Editing a nanobody against hydrogenase maturation factor HypA

The nanobody covers a partly helical surface of HypA from the PVC group, where an exposed tyrosine lies among aliphatic, polar and charged side chains, with loops alongside. All structures and binding changes described here are computed predictions, not measurements.

Target sequence: MHEVSICQSVIESLYRELSCRNIPPQRVTRVVLAVGALRQVVPDFMQEAFRMLTRDTELDHCELELKIVPVSLECSHCRRTFPCERPTFQCPGCGSEEIMIRGGDGIALESISVETGHPGEEDGRCDA

Starting nanobody: QVQLVESGGGLVQAGGSLRLSCAASGIISSIYGMGWYRQAPGKERELVAGIFSSSGFTYYADSVKGRFTISRDNAKNTVYLQMNSLKPEDTAVYYCAAGPGNFLGEKYWGQGTQVTVSS

Backbone model:
Amino acid sequence: MHEVSICQSVIESLYRELSCRNIPPQRVTRVVLAVGALRQVVPDFMQEAFRMLTRDTELDHCELELKIVPVSLECSHCRRTFPCERPTFQCPGCGSEEIMIRGGDGIALESISVETGHPGEEDGRCDA
Amino acid sequence: QVQLVESGGGLVQAGGSLRLSCAASGIISSIYGMGWYRQAPGKERELVAGIFSSSGFTYYADSVKGRFTISRDNAKNTVYLQMNSLKPEDTAVYYCAAGPGNFLGEKYWGQGTQVTVSS
Repeated sequence: MHEVSICQSVIESLYRELSCRNIPPQRVTRVVLAVGALRQVVPDFMQEAFRMLTRDTELDHCELELKIVPVSLECSHCRRTFPCERPTFQCPGCGSEEIMIRGGDGIALESISVETGHPGEEDGRCDA
Repeated sequence: QVQLVESGGGLVQAGGSLRLSCAASGIISSIYGMGWYRQAPGKERELVAGIFSSSGFTYYADSVKGRFTISRDNAKNTVYLQMNSLKPEDTAVYYCAAGPGNFLGEKYWGQGTQVTVSS
């Protein structure tokens, strides 16, 4: 299942961040995942997959929050960025048809919440 | 289904080393990660180290970081735990685990192998 594979990758990314920051997984309470709208994930399936993979593990108490990132476009001509409200092939500023996707096509681990601590603590040991 | 067989445990003096092995057999494609847990008398089972099948990324508990090394031999479907600079608090039954989620879960467990570190 597509959502299960995504969640497996998310969990691996989470452990990389925790290892780098020396945060025990048991302290993680919430993970915010930014998911591009073009990925077309089903939020309920994502939640179910995450719970299935984390139950009875160190992440049993960790909640997944999904943040859907809308499609964002950029004109190659004038560099204006604009939302994709309809299928459009023209920049609203200059009329160019040279349009690229700037956002809404990826998946990223946006934040990690921990008990009593801060995500993104001191670094210098964690260079991605 | 998957079968896990541990070996390599024993008695060792503090400061010594041991190498644990875990051989996996069966439906290996159902395993996303493998790892080691330990349980000391009167304590809960805790994660020690793990390795992801896809990337080979390794994870270590803080208490063993720098002293223990997990590795994998894909040809033998075997995961190793090299334990150096052993301390009496490392005394526990060590369990190999494997799962379809993270290597930390719990789906398949070995029988356990005793590691005893004397002072």

Residues are numbered sequentially along each chain, not by an antibody scheme. At the start, the binder's CDR2 aromatics F52, F57 and Y59 gather around target Y15, while CDR1 and CDR3 both reach target Q8. Each round edits the parent sequence, meaning the best design so far.

Round 1 makes S55A+E106D, which would probably compromise binding. In the parent sequence, S55 in CDR2 hydrogen-bonds to target E12 and R16, while E106 in CDR3 has no steady partner. The variant cannot be placed reliably on the target. Loss of the serine hydroxyl is a plausible cause, though the edits are not tested separately. Neither is kept.

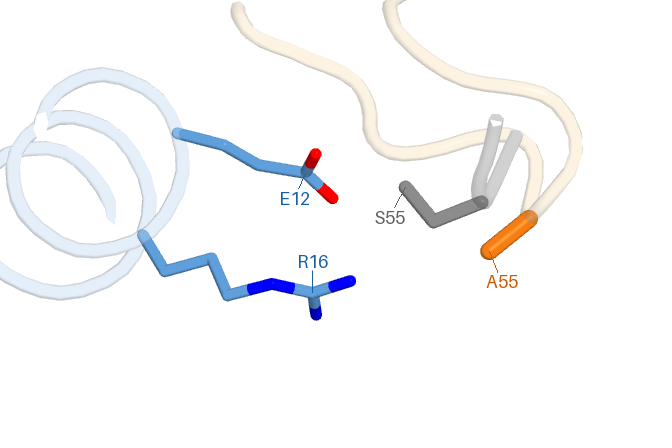
S55A near target E12 and R16, overlaid on the parent pose, with the old side chain gray, the new one orange and target residues blue. Each close-up shows one of several predicted models, with close polar atoms joined by dashes; a bond that most other predictions lack is treated as absent in the text.

Round 2 tests G105L, and the predicted verdict is a loss. Binder G105 in CDR3 only grazes target T57, and with leucine there no dependable pose emerges. The larger side chain may lack room, or the loop may need a backbone shape that glycine allows. Glycine stays.

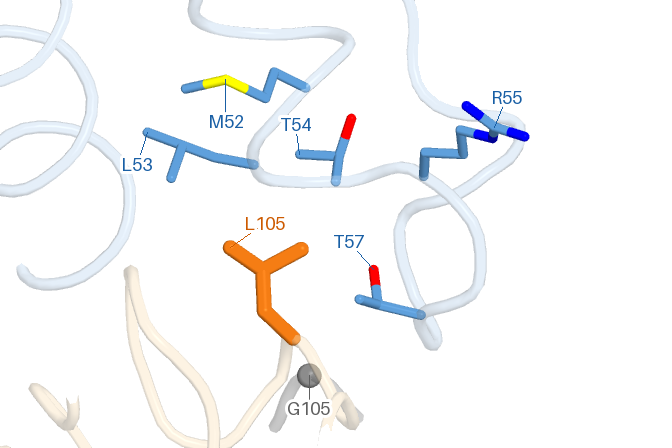
G105L beside target M52, L53, T54, R55 and T57.

Round 3 concerns Y32K+Y59N, and modelled binding worsens. Y32 in CDR1 had rested against target Q8, and Y59 in CDR2 against target Y15, S19 and P25. The variant's placement is uncertain. Lysine and asparagine both lack a ring's broad packing face, so either edit could be responsible, and both are dropped.

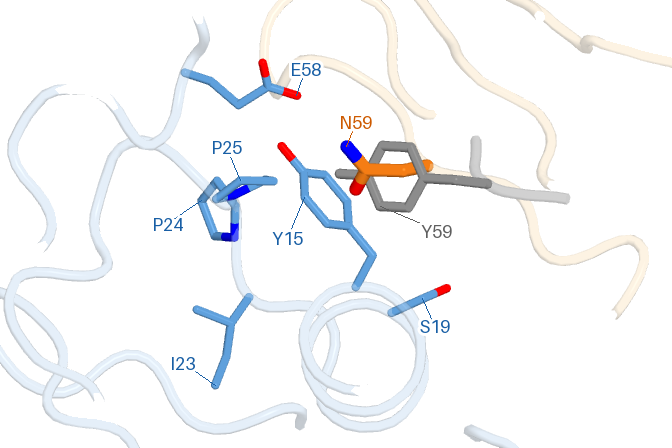
Y59N with target Y15, S19, P25 and neighboring residues.

In round 4, G33R likely beats the parent sequence on binding by a wide margin. Glycine at this CDR1 position had no steady contact, whereas arginine lies against target Y15 and hydrogen-bonds to it. Its long chain and polar tip seem well suited to a tyrosine, which offers both a ring and a hydroxyl.

The pose also shifts. Binder Y32 and P100 gain packing with target L53, and binder F52 with target I11. Binder S55 loses its hydrogen bond to target R16, and binder Y59 leaves target S19 and P25. The new hydrophobic contacts may contribute to the gain. G33R is carried forward.

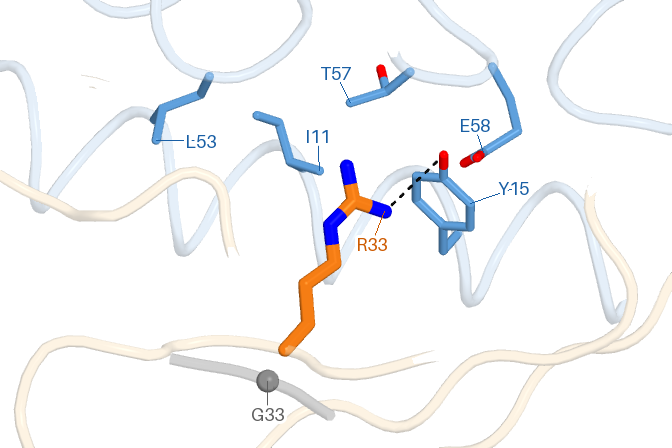
G33R among target I11, Y15, L53, T57 and E58.

The F52I+Y59M variant of round 5 is expected to bind far less tightly than the parent sequence. Binder F52 had covered target I11, E12 and Y15, with binder Y59 also against that tyrosine. Both replacements are hydrophobic, yet no reliable pose results, suggesting that ring shape matters at one or both positions. The pair is discarded.

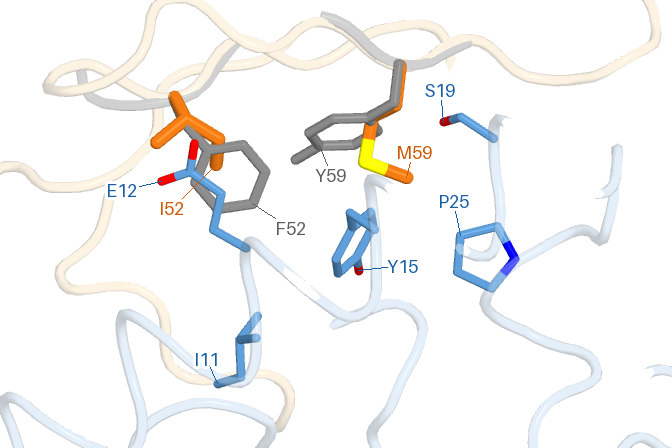
F52I+Y59M overlaid on the parent pose, near target I11, E12, Y15, S19 and P25.

Round 6 makes S53I+K107R, which would probably improve binding. Binder position 53 in CDR2 has no steady contact as serine or isoleucine. In CDR3, R107 keeps the lysine's hydrogen bond to the backbone of target D56 and adds packing against target T57. Arginine's broad, flat tip could explain the gain, although an indirect effect of S53I remains possible. Both edits enter the parent sequence.

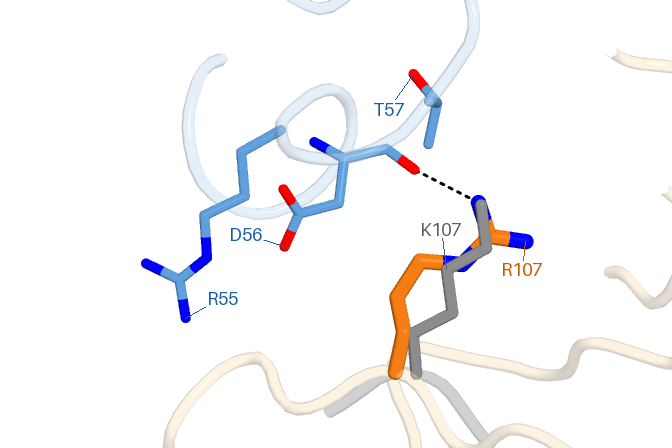
K107R beside target R55, D56 and T57.

Round 7 tests Y32S+S55T, and the computed verdict is a large loss. Binder Y32 had spanned target Q8 and L53, and binder S55 had hydrogen-bonded to target E12. The variant has no trustworthy pose. Serine is probably too short to replace the ring, while threonine keeps a hydroxyl but adds a methyl group that may crowd it. Neither edit is retained.

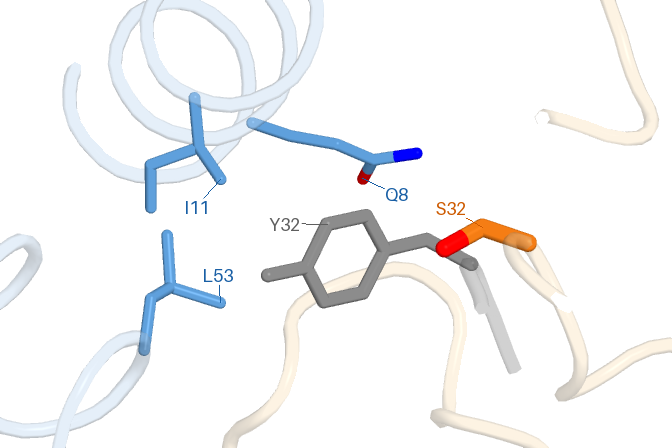
Y32S with target Q8, I11 and L53.

Round 8 concerns Y32I alone, and predicted binding worsens. Isoleucine still meets target Q8 but gives up the tyrosine's contact with target L53. This suggests that binder position 32 needs enough reach to bridge the two, beyond simply being hydrophobic. The parent sequence is unchanged.

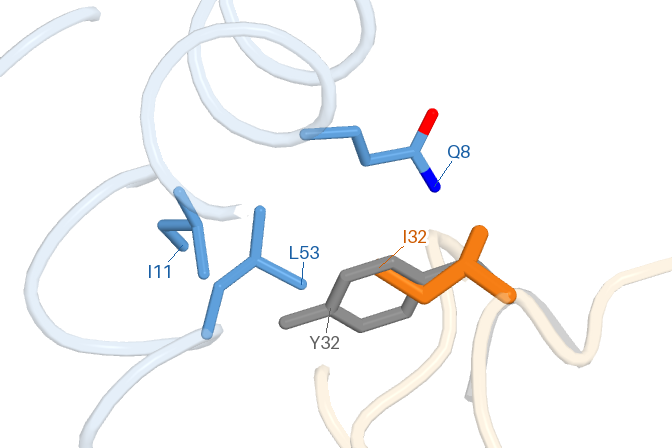
Y32I with target Q8, I11 and L53.

In round 9, F52L+R107L likely loses heavily to the parent sequence on binding. The edits remove the binder's ring from target I11, E12 and Y15, and its arginine from target D56 and T57. Leucine can supply neither a flat face nor a side-chain hydrogen bond. With no reliable pose and two edits at once, the cause stays unresolved, and both are dropped.

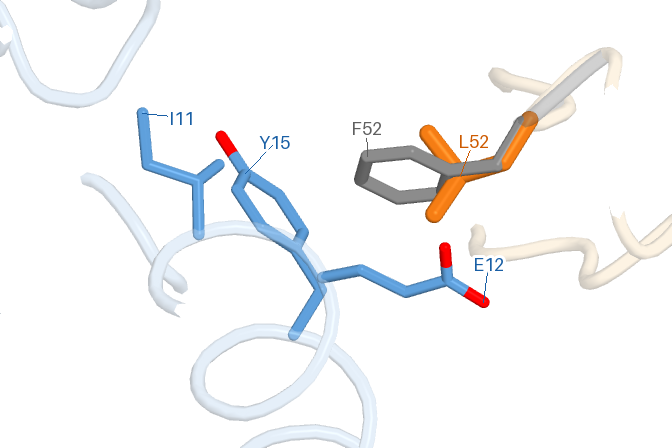
F52L overlaid on the parent pose, near target I11, E12 and Y15.

The Y32W+P100S variant of round 10 is expected to bind more tightly than the parent sequence. Binder W32 keeps the contacts with target Q8 and L53 and adds target I11. In CDR3, S100 only brushes target L53, where proline had packed. Elsewhere, binder R107 gains packing with target D56, and binder R33 loses its packing with target Y15. The larger indole ring plausibly covers this patch better, but its effect is not isolated. Both edits are carried forward.

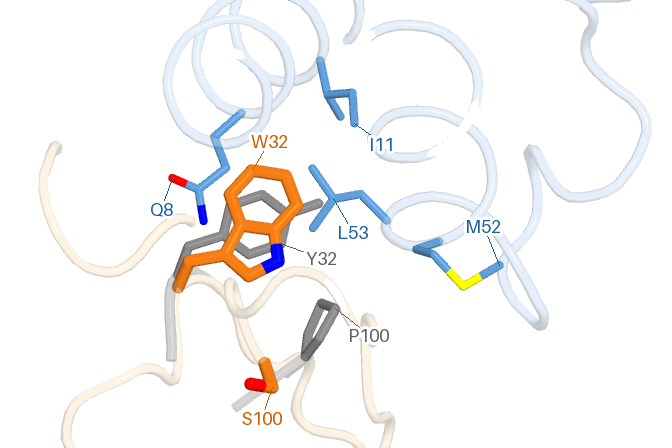
Y32W+P100S with target Q8, I11, M52 and L53.

Round 11 makes L104G+E106R, which would probably leave binding about the same. Binder position 104 only grazes target M52 as either leucine or glycine, and binder position 106 has no steady contact with either charge. These CDR3 side chains appear to contribute little in this pose. The parent sequence stands.

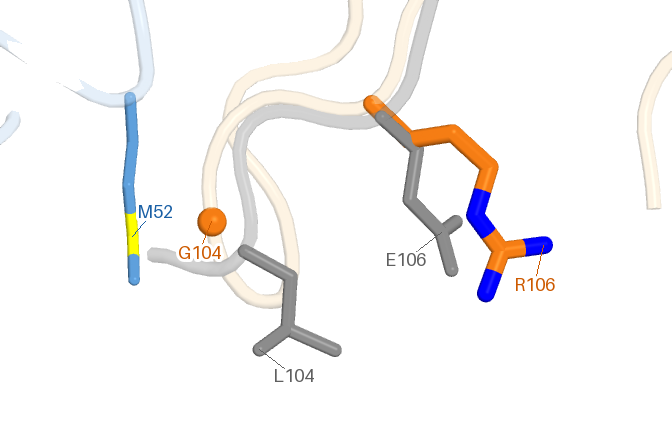
L104G+E106R near target M52.

Round 12 tests Y59G+L104V, and the predicted verdict is a large loss. Binder Y59 had lain against target Y15, while binder L104 merely skimmed target M52. The variant cannot be positioned with confidence. Since position 104 tolerated glycine in round 11, removal of the ring is the likelier cause, though valine could have its own cost. Neither edit is kept.

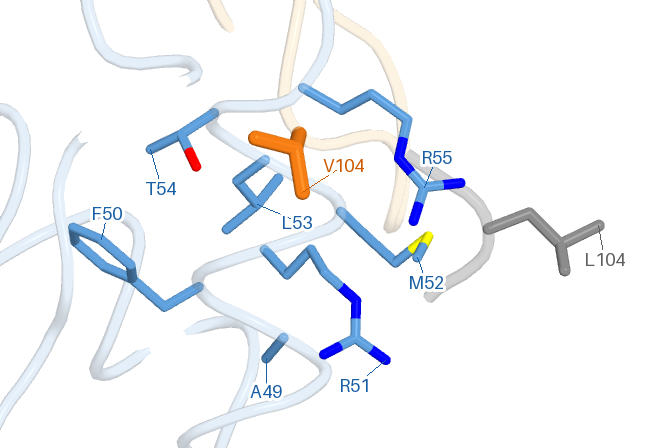
L104V overlaid on the parent pose, beside target A49 through R55.

Round 13 concerns W32S+F57Q, and modelled binding worsens sharply. Binder W32 had covered target Q8, I11 and L53, and F57 in CDR2 had leaned on target Y15 and R16. No dependable pose remains. Smaller polar side chains probably cannot replace that packing, although the share of each edit is unknown. Both rings stay.

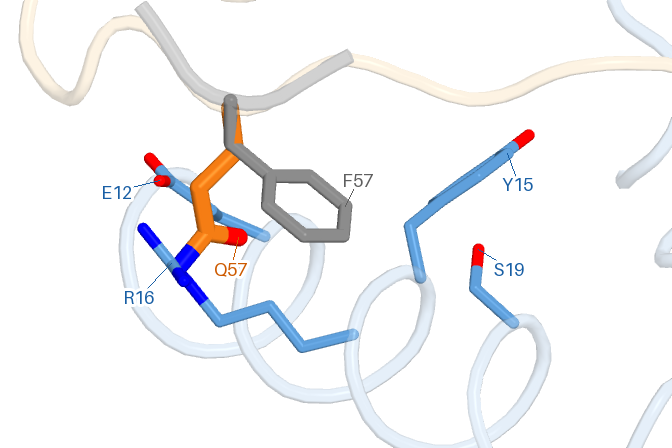
F57Q overlaid on the parent pose, near target E12, Y15, R16 and S19.

In round 14, W32Y+Y59T likely loses to the parent sequence on binding. Binder Y32 holds target Q8 and L53 but misses target I11, while binder T59 still meets target Y15. Binder R33 trades a hydrogen bond to the backbone of target L53 for packing with target Y15 and a salt bridge to target E58. The backbone of binder G101 gains a hydrogen bond to target Q8. These additions apparently do not offset what is lost, and the edits are discarded.

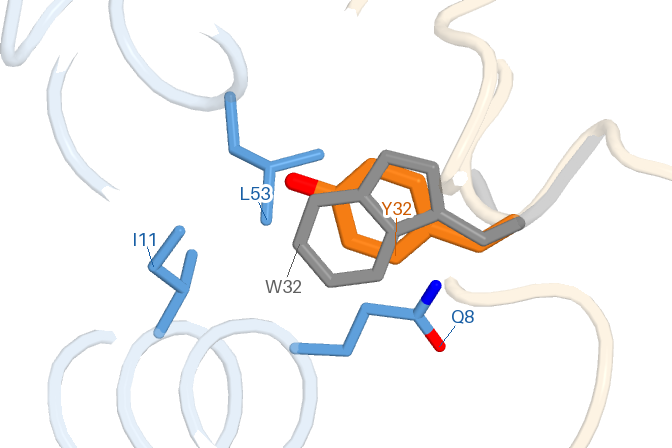
W32Y with target Q8, I11 and L53.

The Y59K+L104I variant of round 15 is expected to bind far less tightly than the parent sequence. It has no reliable pose to set against the parent's contacts, binder Y59 on target Y15 and binder L104 lightly on target M52. L104I is a conservative edit at a marginal site, so a flexible, charged lysine replacing the ring is the more plausible cause. Neither edit is adopted.

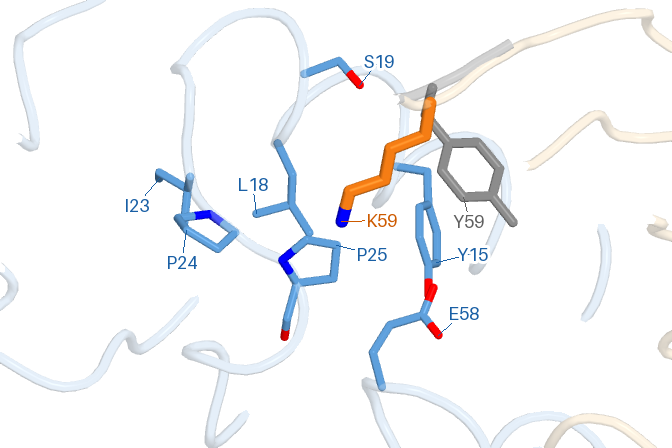
Y59K overlaid on the parent pose, among target residues including Y15, S19, P25 and E58.

The best design overall comes from round 10. It carries Y32W+G33R+S53I+P100S+K107R and is predicted to bind far better than the starting nanobody, with a confidently modelled interface.

Final sequence: QVQLVESGGGLVQAGGSLRLSCAASGIISSIWRMGWYRQAPGKERELVAGIFISSGFTYYADSVKGRFTISRDNAKNTVYLQMNSLKPEDTAVYYCAAGSGNFLGERYWGQGTQVTVSS

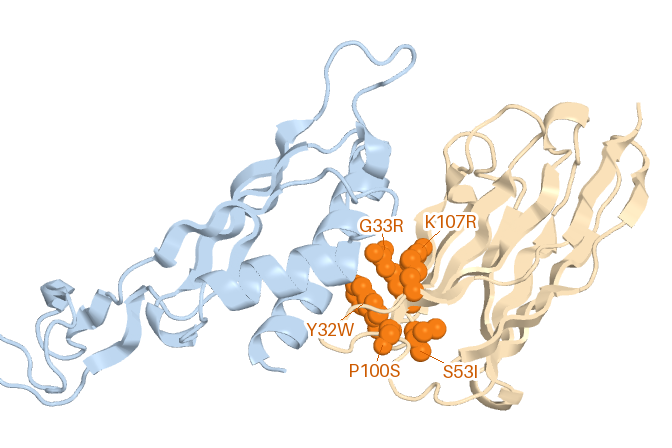
The whole final complex, with the target pale blue, the binder pale orange and the side chains that differ from the start as orange spheres.

The predictions favor a binder that surrounds target Y15 and covers the neighboring target patch of Q8, I11 and L53. Arginine at binder position 33 has the clearest support, as the only gain traced to a single edit, and it ends up hydrogen-bonded to target Y15 and the backbone of target L53. A large aromatic suits binder position 32, with tryptophan in the best design, and rings at binder positions 52, 57 and 59 supply the packing around target Y15.

Polar side chains complete the modelled interface. Binder S55 hydrogen-bonds to target E12, and binder R107 to the backbone of target D56. In the binder's framework, which was never edited, Y37 and L47 meet target E58, and K65 hydrogen-bonds to target N22. Binder positions 104 and 106 appear more permissive. The predictions argue against leucine in place of binder G105, and against exchanging the interface rings for aliphatic, small or charged residues. Every variant that removes such a ring fares worse, although only at position 32 is that shown by a single edit.